Variants of an antibody Fv designed against a MarR family regulator

The target was a MarR family transcriptional regulator from Bacillaceae: MDNIKSKDILHLYNQKYRYFNKEMNQRLRKYDLYASQWAILYCLDQSGPLTQTDIWKYLNIEAPTVTRTLSRLEKNGWVERLPGEDKREKMIYLTEEAKKELPNVKITMKQFDDDMLQQLDQNERKLLYQLLSKLTSEV

The starting Fv comprised heavy (HC) and light (LC) chain variable domains: VH: QITLKESGPTLVKPTQTLTLTCTFSGFSLDANYMAVSWIRQPPGKALEWLASIDDIDYKLNNPSLKSRLTVTKDTSKNQVVLTMTNMDPVDTATYYCARTQGEDDGSRYFDIWGQGTLVTVSS VL: DIQMTQSPSSLSTSVGDRVTITCRASQDINDDLAWYQQKPGKAPKLLIYAADNLESGVASRFSGSGSGTDFTFTISSLQPEDVATYFCQQYKSLPLTFGQGTKLEIK

Backbone model:
């Protein structure tokens, strides 16, 4: 085949995305976490307390999905909901136990990042980043 | 060792309400993303998913039966209860409960099944 | 609803033979497919999830492949204890749906 078809590129992207999530979930199991849960925890660690609305907008995921994920994180002791500045809306806070664990999870996830990209040199990483950035974000 | 067992009446009359209890051991329904589901199999026919309930009390019902189904849990007793109203002879089936593998992407498949209980609906 | 169609509906073959069963989804389900074995009078047993992942404790003669709408289940060398009905199940969307089954018998 002389040309790579558009469907082949997008199929490969989806396969890699699923593989990365599977690998991430395997490494997160020792913390009893899933990748989607880690995404929220990382967001809170970087940004400080956020509302549920802030979280689903930042992560670009559906509000009901965020609600369910937060309920599990709260049940499992990673976050708590407390009144914020606006009494109509609760703020999501990391618990003290979560704050103690986050450095360890970050080390694990840095190793994951390094492992997934280990076959790419710096020039290839720059090119990949540039190509992904050129993909349509809005239609 | 993980086990699930269905219990309840084996004979009901048309229009009656069926209540089935799934009692399980070897796992906790409080575990992250854990769920239990009800599936039935009419004699000689395909399996049909009925309902699921998970670790945060999130409930899913088959849309074709949703008005007839209620699923609840008692995590302290390791039990899940299915209630199905207005039973009809076509609802005669073996009813199973199963541990449901749920993932954060919404995946739902059934890794451990109970032995099943045959429920006959006849006048 | 996503309909799952299995082929063949029944199959009779010899011990040691390779068995192939197919499952077709009415819509793209990526790889969100499971395969179950159900022996007469028994509950289903999970064999394969995510189209090609073998469940822990399941014999290596069982395998699965496919993505999208077309899926294949294979027994590399049929054993006497493999007499059963085999079902596929999609979990891409609700309601969760199963194939009608393939009854496997030994000649």
């Amino acid at each position: 085949m002389d040309n790579i078809k558009s469907k082949d590129i997008l199929h490969l992207y989806n396969q890699k995305y699923r593989y990365f999530n599977k690998e991430m979930n395997q490494r997160l199991r020792k913390y009893d976490l899933y990748a989607s849960q880690w995404a929220i925890l990382y967001c809170l660690d970087q940004s400080g307390p956020l509302t549920q609305t802030d979280i689903w907008k930042y992560l670009n995921i559906e509000a009901p999905t965020v609600t369910r994920t937060l309920s599990r994180l709260e049940k499992n002791g990673w976050v708590e909901r407390l009144p914020g500045e606006d009494k109509r809306e609760k703020m999501i806070y990391l618990t003290e136990e979560a704050k103690k664990e986050l450095p360890n999870v970050k080390i694990t996830m840095k190793q994951f990042d390094d492992d997934m990209l280990q076959q790419l040199d710096q020039n290839e990483r720059k090119l990949l980043y540039q190509l992904l950035s050129k993909l349509t974000s809005e239609v | 060792q993980i086990t699930l067992k269905e219990s309840g009446p084996t004979l009901v009359k048309p229009t009656q309400t069926l209540t089935l209890t799934c009692t399980f051991s070897g796992f906790s329904l409080d575990a992250n993303y854990m769920a239990v589901s009800w599936i039935r199999q009419p004699p000689g026919k395909a399996l049909e998913w009925l309902a699921s309930i998970d670790d945060i009390d999130y409930k899913l019902n088959n849309p074709s039966l949703k008005s007839r189904l209620t699923v609840t849990k008692d995590t302290s007793k390791n039990q899940v209860v299915l209630t199905m109203t207005n039973m009809d002879p076509v609802d005669t089936a073996t009813y199973y409960c199963a541990r449901t593998q749920g993932e954060d992407d919404g995946s739902r498949y059934f890794d451990i099944w109970g032995q099943g209980t045959l429920v006959t609906v006849s006048s | 609803d996503i309909q799952m169609t299995q082929s063949p509906s029944s199959l009779s073959t010899s011990v040691g033979d390779r068995v192939t069963i197919t499952c077709r989804a009415s819509q793209d389900i990526n790889d969100d497919l499971a395969w179950y074995q159900q022996k007469p009078g028994k509950a289903p047993k999970l064999l394969i999830y995510a189209a090609d992942n073998l469940e822990s404790g399941v014999a290596s003669r069982f395998s699965g492949s496919g993505s999208g709408t077309d899926f294949t289940f294979t027994i590399s060398s049929l054993q006497p204890e493999d007499v059963a009905t085999y079902f596929c199940q999609q979990y891409k969307s609700l309601p969760l749906t199963f194939g009608q089954g393939t009854k496997l018998e030994i000649k």

The site was mostly helical. In the starting model, HC N32 in CDR-H1 lay against target loop residue Y34 and hydrogen bonded to target Q37, N76 and the backbone of D32. CDR-H2 met target R68, S71, R72 and K75, CDR-H3 reached target Y34 and S36, and LC D31 formed a salt bridge with target R18. Numbering is sequential along each chain.

All structures and binding outcomes here were predicted in silico, and none was measured. Each mutant was made from, and compared with, the best design at that point, called the parent.

(1) Together, HC N32->F and LC N30->Y made the Fv far inferior to the parent in predicted binding. The model could not place this mutant reliably, so its contacts were unknown. Phenylalanine cannot supply the side-chain hydrogen bonds of HC N32, whereas LC N30 had only grazed target R18. The HC edit was therefore the likelier cause, although the pair did not separate them.

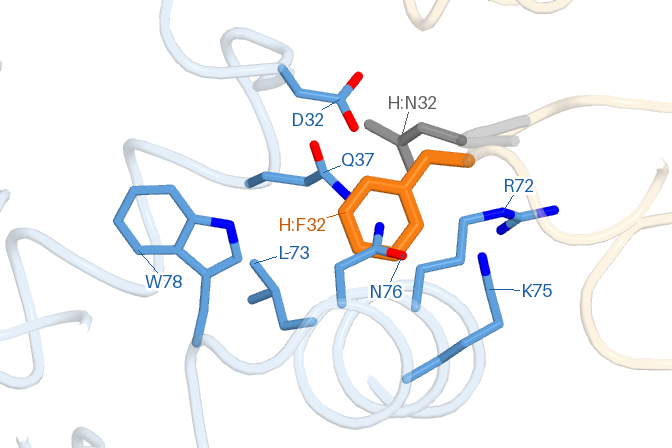
HC N32->F is overlaid on the parent's pose near target D32, Q37 and N76, with the old side chain gray, the new one orange and target residues blue. Throughout, dashed lines are the polar contacts of just the one model drawn; the text goes by what most predictions agree on, which may be fewer bonds.

(2) The predicted affinity of the mutant with HC I56->L and HC G102->K came out far behind the parent's. HC I56 had rested against target R68, S71, R72 and K75, and HC G102 had brushed target Y34. No dependable binding mode emerged. Leucine's different branching may have fitted the helix poorly, or lysine may have brought unwelcome bulk and positive charge to a basic site.

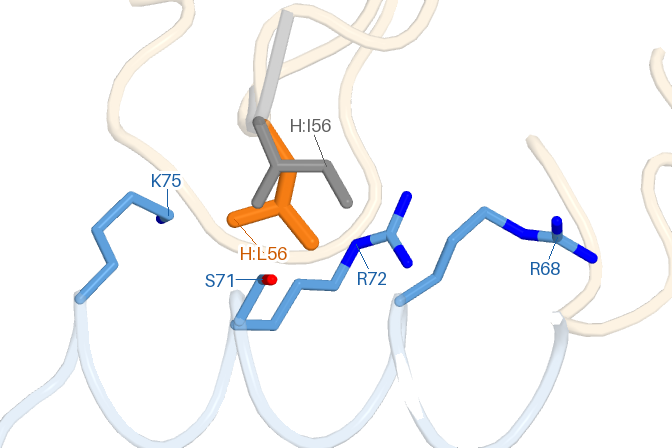
HC I56->L is overlaid on the parent's pose beside target R68, S71, R72 and K75.

(3) Carrying HC Y33->F and HC D104->A, the Fv was predicted to bind far worse than the parent. HC Y33 had packed against target Y34, Q37 and R72, while HC D104 had hydrogen bonded to the side chain and backbone of target S36. The mutant's placement was uncertain. Phenylalanine keeps the ring, but alanine removes both a charge and a hydrogen bond acceptor, which made it the more suspect edit without proving it responsible.

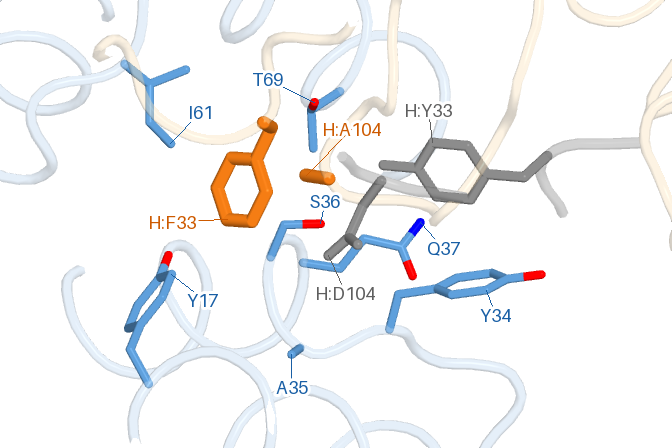
HC Y33->F and HC D104->A are shown with target Y34, S36, Q37 and T69.

(4) With HC N32->S alone, computed affinity sank far below the parent's, and no reliable complex was obtained. Serine is polar but shorter than asparagine, and its hydroxyl probably could not span target D32, Q37 and N76 as the amide had. Polarity alone appeared insufficient at this position.

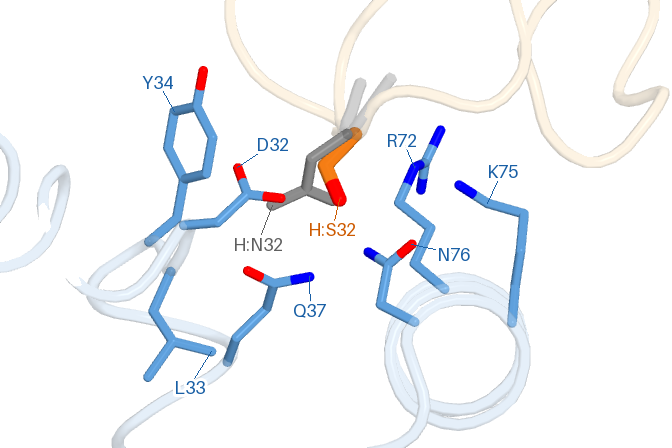
HC N32->S is overlaid on the parent's pose among target D32, Y34, Q37 and N76.

(5) HC Y58->D was examined next, and predicted binding was enhanced by it. The tyrosine had lain against target R68, which the aspartate only just reached. Elsewhere, backbone hydrogen bonds appeared between HC D55 and target K75 and between HC G102 and target Y34, while HC I56 lost its packing against target K75. No salt bridge formed at the edited position, so the benefit may have come from longer-range attraction to the basic helix or from these small adjustments. This mutant became the parent.

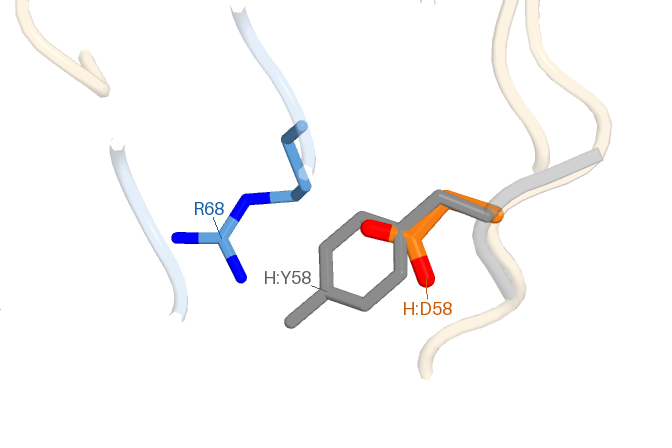
HC Y58->D is shown beside target R68.

(6) With HC N32->S and HC I56->P, the modelled association deteriorated sharply, leaving no trustworthy pose. The edits removed the amide that bonded to target D32 and Q37 and the branched side chain that lay along target R68, S71 and R72. Proline may have distorted CDR-H2, but the serine edit alone had sufficed for a large loss in mutant 4.

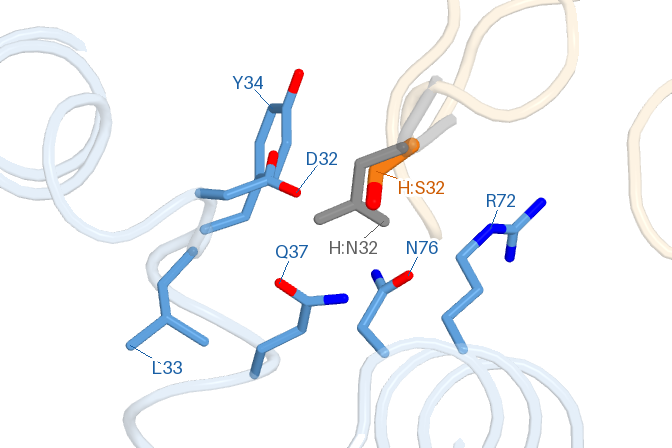
HC N32->S is superposed on the parent's pose near target D32, Y34 and Q37.

(7) In predicted binding, HC D55->T with LC N30->D made the Fv far inferior to the parent. HC D55 had formed salt bridges with target R72 and K75, which neutral threonine cannot retain, while LC N30 had made only marginal contact with target R18. Loss of the HC charge was a plausible cause, but the mutant's geometry was unresolved and neither edit was tested alone.

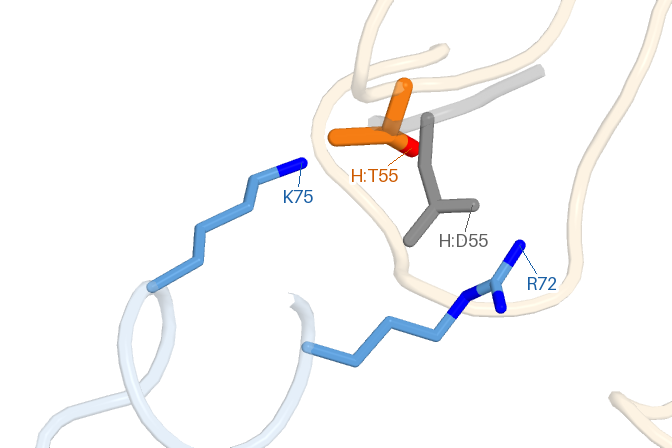
HC D55->T is overlaid on the parent's pose beside target R72 and K75.

(8) Set against the parent, the computed affinity of the HC N32->L mutant came out far behind. No reliable arrangement was found. Leucine is close to asparagine in size, but its side chain cannot hydrogen bond to target Q37 or the backbone of target D32. Taken with the serine result, this suggested that the position needed both the reach and the polarity of the amide.

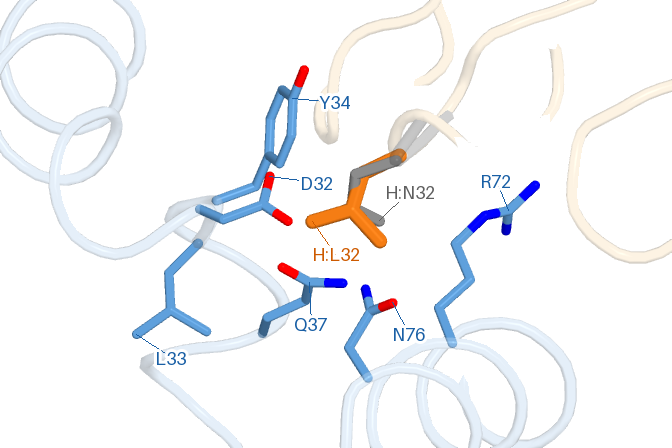
HC N32->L is overlaid on the parent's pose among target D32, Y34, Q37 and N76.

(9) Carrying LC N53->T, the Fv was expected to bind much like the parent. Asparagine and threonine both merely brushed target K22 from CDR-L2, so exchanging one neutral polar residue for another apparently changed little. The edit was not retained.

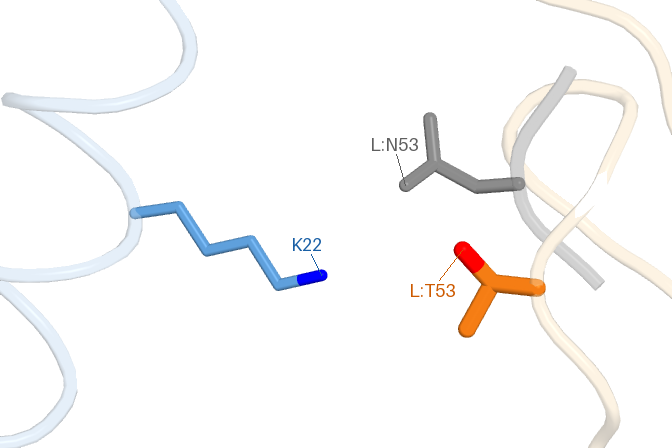
LC N53->T is shown beside target K22.

(10) With HC D105->E and LC N53->D, predicted affinity rose above the parent's. In CDR-H3, HC D105 had made no persistent contact, whereas the longer glutamate packed against target T65 and R68, formed salt bridges with target R68 and R72, and hydrogen bonded to target T69. LC D53 replaced a glancing contact with salt bridges to target R18 and K22. Nearby, HC E103 took over contacts with target N25 and Y34 from HC D104. Both edits brought carboxylates to basic residues, and either could have supplied the gain. Both were carried into the new parent.

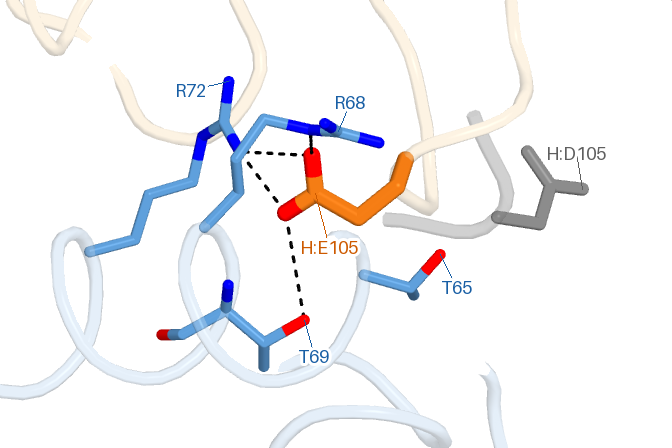
HC D105->E is shown with target T65, R68, T69 and R72, with the earlier Fv overlaid on the mutant's pose.

(11) HC D30->E and HC E105->Y were examined together, and predicted binding was essentially unaffected. HC E30 kept the backbone hydrogen bond to target K75 but lost the salt bridge, and HC Y105 held none of the glutamate's contacts. New hydrogen bonds from HC N32 to target N76 and from HC E103 to target S36 may have compensated. The salt bridges of HC E105 thus seemed less important than they looked. The parent was kept.

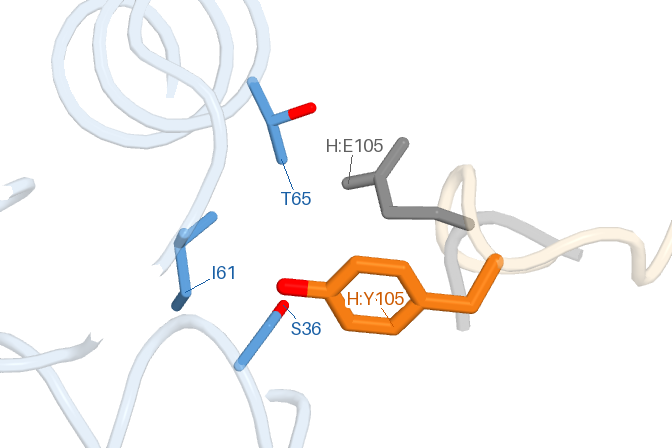
HC E105->Y is shown with target S36, I61 and T65, with the parent overlaid on the mutant's pose.

(12) With HC N32->S in the current parent, the modelled association deteriorated, though less severely than in mutant 4. Serine still lay against target Y34 and bonded to target N76, but the hydrogen bonds to target Q37 and the backbone of D32 were gone. A new salt bridge between HC D58 and target R68 evidently did not make up the difference. The edits acquired since mutant 4 may have cushioned the loss, but asparagine remained preferred and was kept.

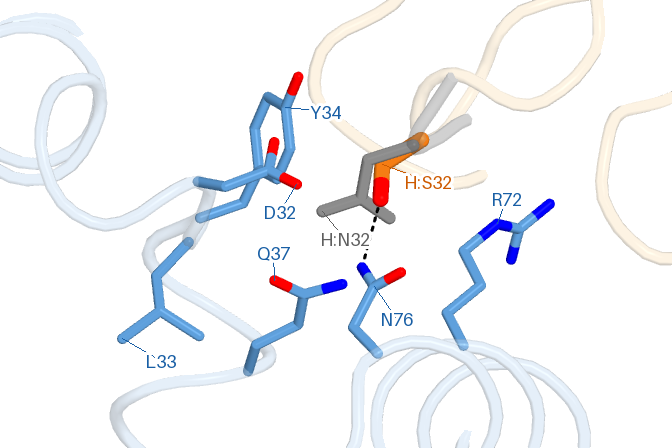
HC N32->S is shown among target D32, Y34, Q37 and N76.

(13) HC D30->G with HC R108->P made the Fv far inferior to the parent in computed binding. HC D30 had held target K75 through a salt bridge and a backbone hydrogen bond, while HC R108 had sat near the like charge of target R68. The mutant could not be positioned with confidence. Any relief of repulsion was presumably outweighed by the lost salt bridge or by the effects of glycine or proline on loop shape.

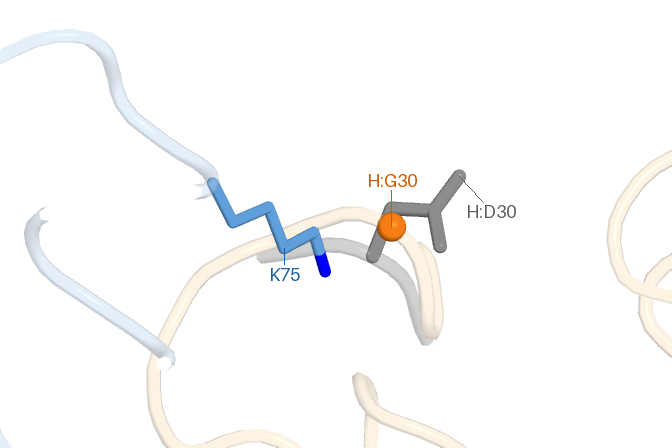
HC D30->G is overlaid on the parent's pose beside target K75.

(14) The predicted affinity of the mutant with HC E105->Y and LC D52->Y came out about even with the parent's. HC Y105 kept only the packing against target R68, and LC Y52 gave up the aspartate's salt bridge to target R18 without a stable replacement. HC D55 and HC I56 gained packing against target K75, but the contacts did not fully explain why the lost charges cost so little. Neither edit was retained.

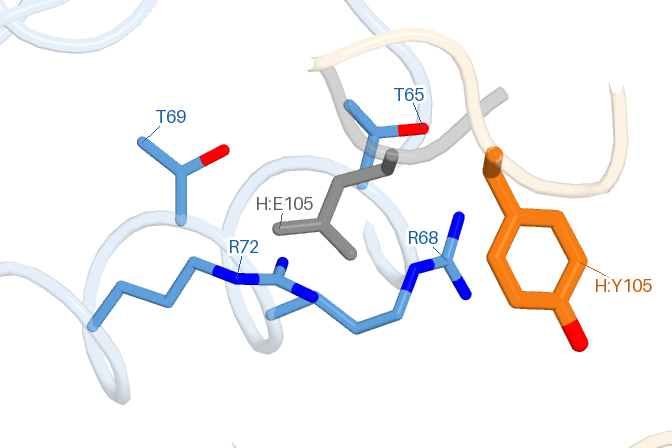
HC E105->Y is shown with target T65, R68, T69 and R72.

(15) Carrying HC Y33->G, the Fv was predicted to bind about as well as the parent. The tyrosine had packed against target Y34, Q37 and R72 and bonded to target S36, whereas glycine only skimmed target Y34 and R72. Neighbouring HC N32 gained a backbone hydrogen bond to target Y34 and a bond to target N76, perhaps offsetting the loss. The ring appeared dispensable here, and the parent was unchanged.

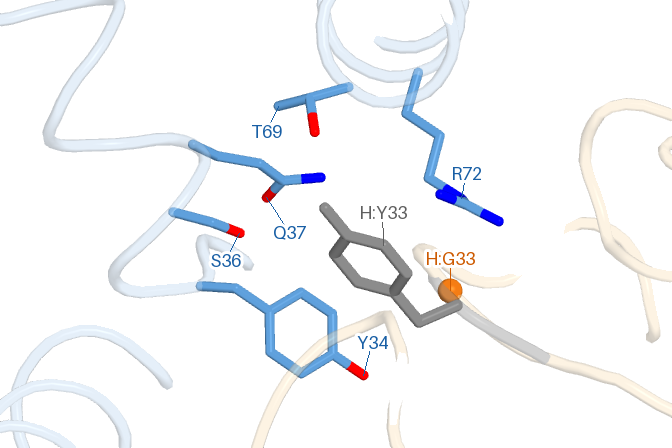
HC Y33->G is shown with target Y34, S36, Q37 and R72.

(16) When HC Y33->G was combined with HC G106->D, expected affinity rose above the parent's. HC G33 again made only light contact, while HC D106 formed salt bridges with target R68 and R72 from a position that had lacked any stable contact. Because HC Y33->G alone had been neutral, the gain was reasonably attributed to the aspartate, although it may have depended on the room left by the ring. This mutant became the parent, with both edits.

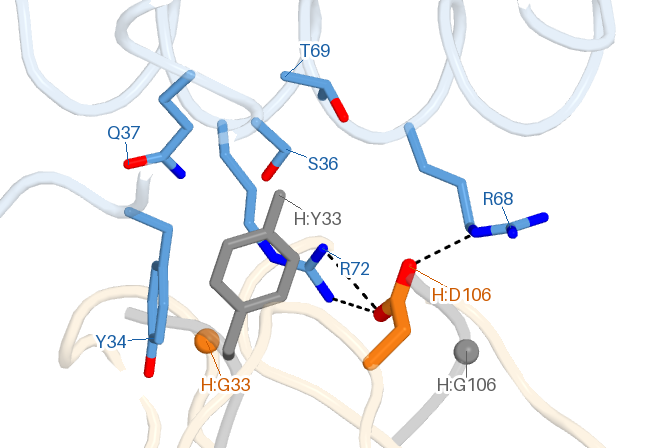
HC Y33->G and HC G106->D are shown with target Y34, Q37, R68 and R72.

(17) HC I56->N and LC D31->E were examined together, and predicted binding was greatly diminished. HC I56 had packed along target R68, S71 and R72, and LC D31 had both packed against and formed a salt bridge with target R18. No credible pose remained. A polar amide may have suited the aliphatic parts of the arginines poorly, or the longer glutamate may have misplaced its charge; the effects were not separated.

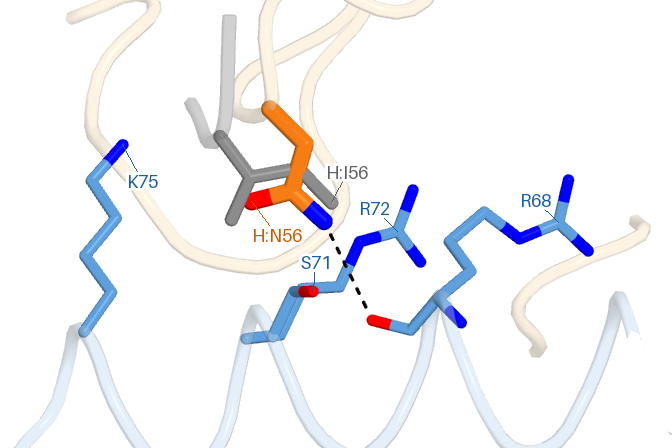
HC I56->N is shown with target R68, S71, R72 and K75.

The best design overall was mutant 16: VH: QITLKESGPTLVKPTQTLTLTCTFSGFSLDANGMAVSWIRQPPGKALEWLASIDDIDDKLNNPSLKSRLTVTKDTSKNQVVLTMTNMDPVDTATYYCARTQGEDEDSRYFDIWGQGTLVTVSS VL: DIQMTQSPSSLSTSVGDRVTITCRASQDINDDLAWYQQKPGKAPKLLIYAADDLESGVASRFSGSGSGTDFTFTISSLQPEDVATYFCQQYKSLPLTFGQGTKLEIK

It carried HC Y33->G, HC Y58->D, HC D105->E, HC G106->D and LC N53->D. It was predicted to bind far better than the starting Fv, and its interface was modelled with confidence.

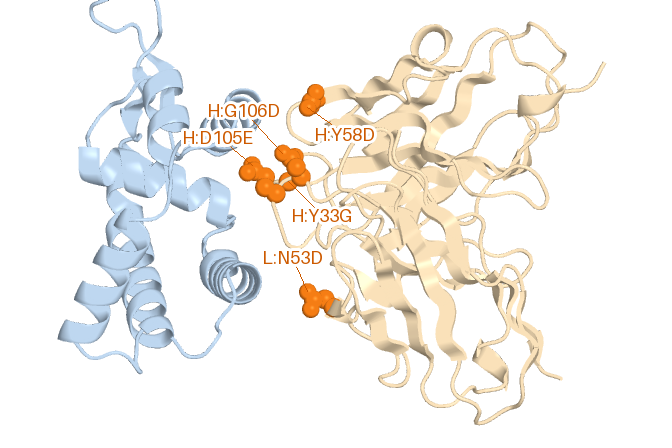
The whole final complex is shown with the target pale blue, the Fv pale orange and the side chains that differ from the start as orange spheres.

Overall, the predictions favored acidic side chains facing the target's basic helices. In the final model, HC D54, D55, E105 and D106 converged on target R72, HC D106 also engaged target R68, and HC D30 paired with target K75. LC D31 and LC D53 met target R18 and K22, respectively. Support for aspartate was clearest at HC 58 and, alongside glycine at HC 33, at HC 106. Not every salt bridge was needed, since mutants lacking those at HC 30, HC 105 or LC 52 held level.

The predictions also favored asparagine at HC 32, where it linked the target's D32 to Y34 loop with target Q37 and N76; shorter or nonpolar replacements were consistently disfavored. Isoleucine at HC 56 and aspartate at HC 55, HC 104 and LC 31 were the safer choices, although their replacements were tested only alongside other edits. The same caveat applied to avoiding proline in the HC loops and an added lysine in CDR-H3.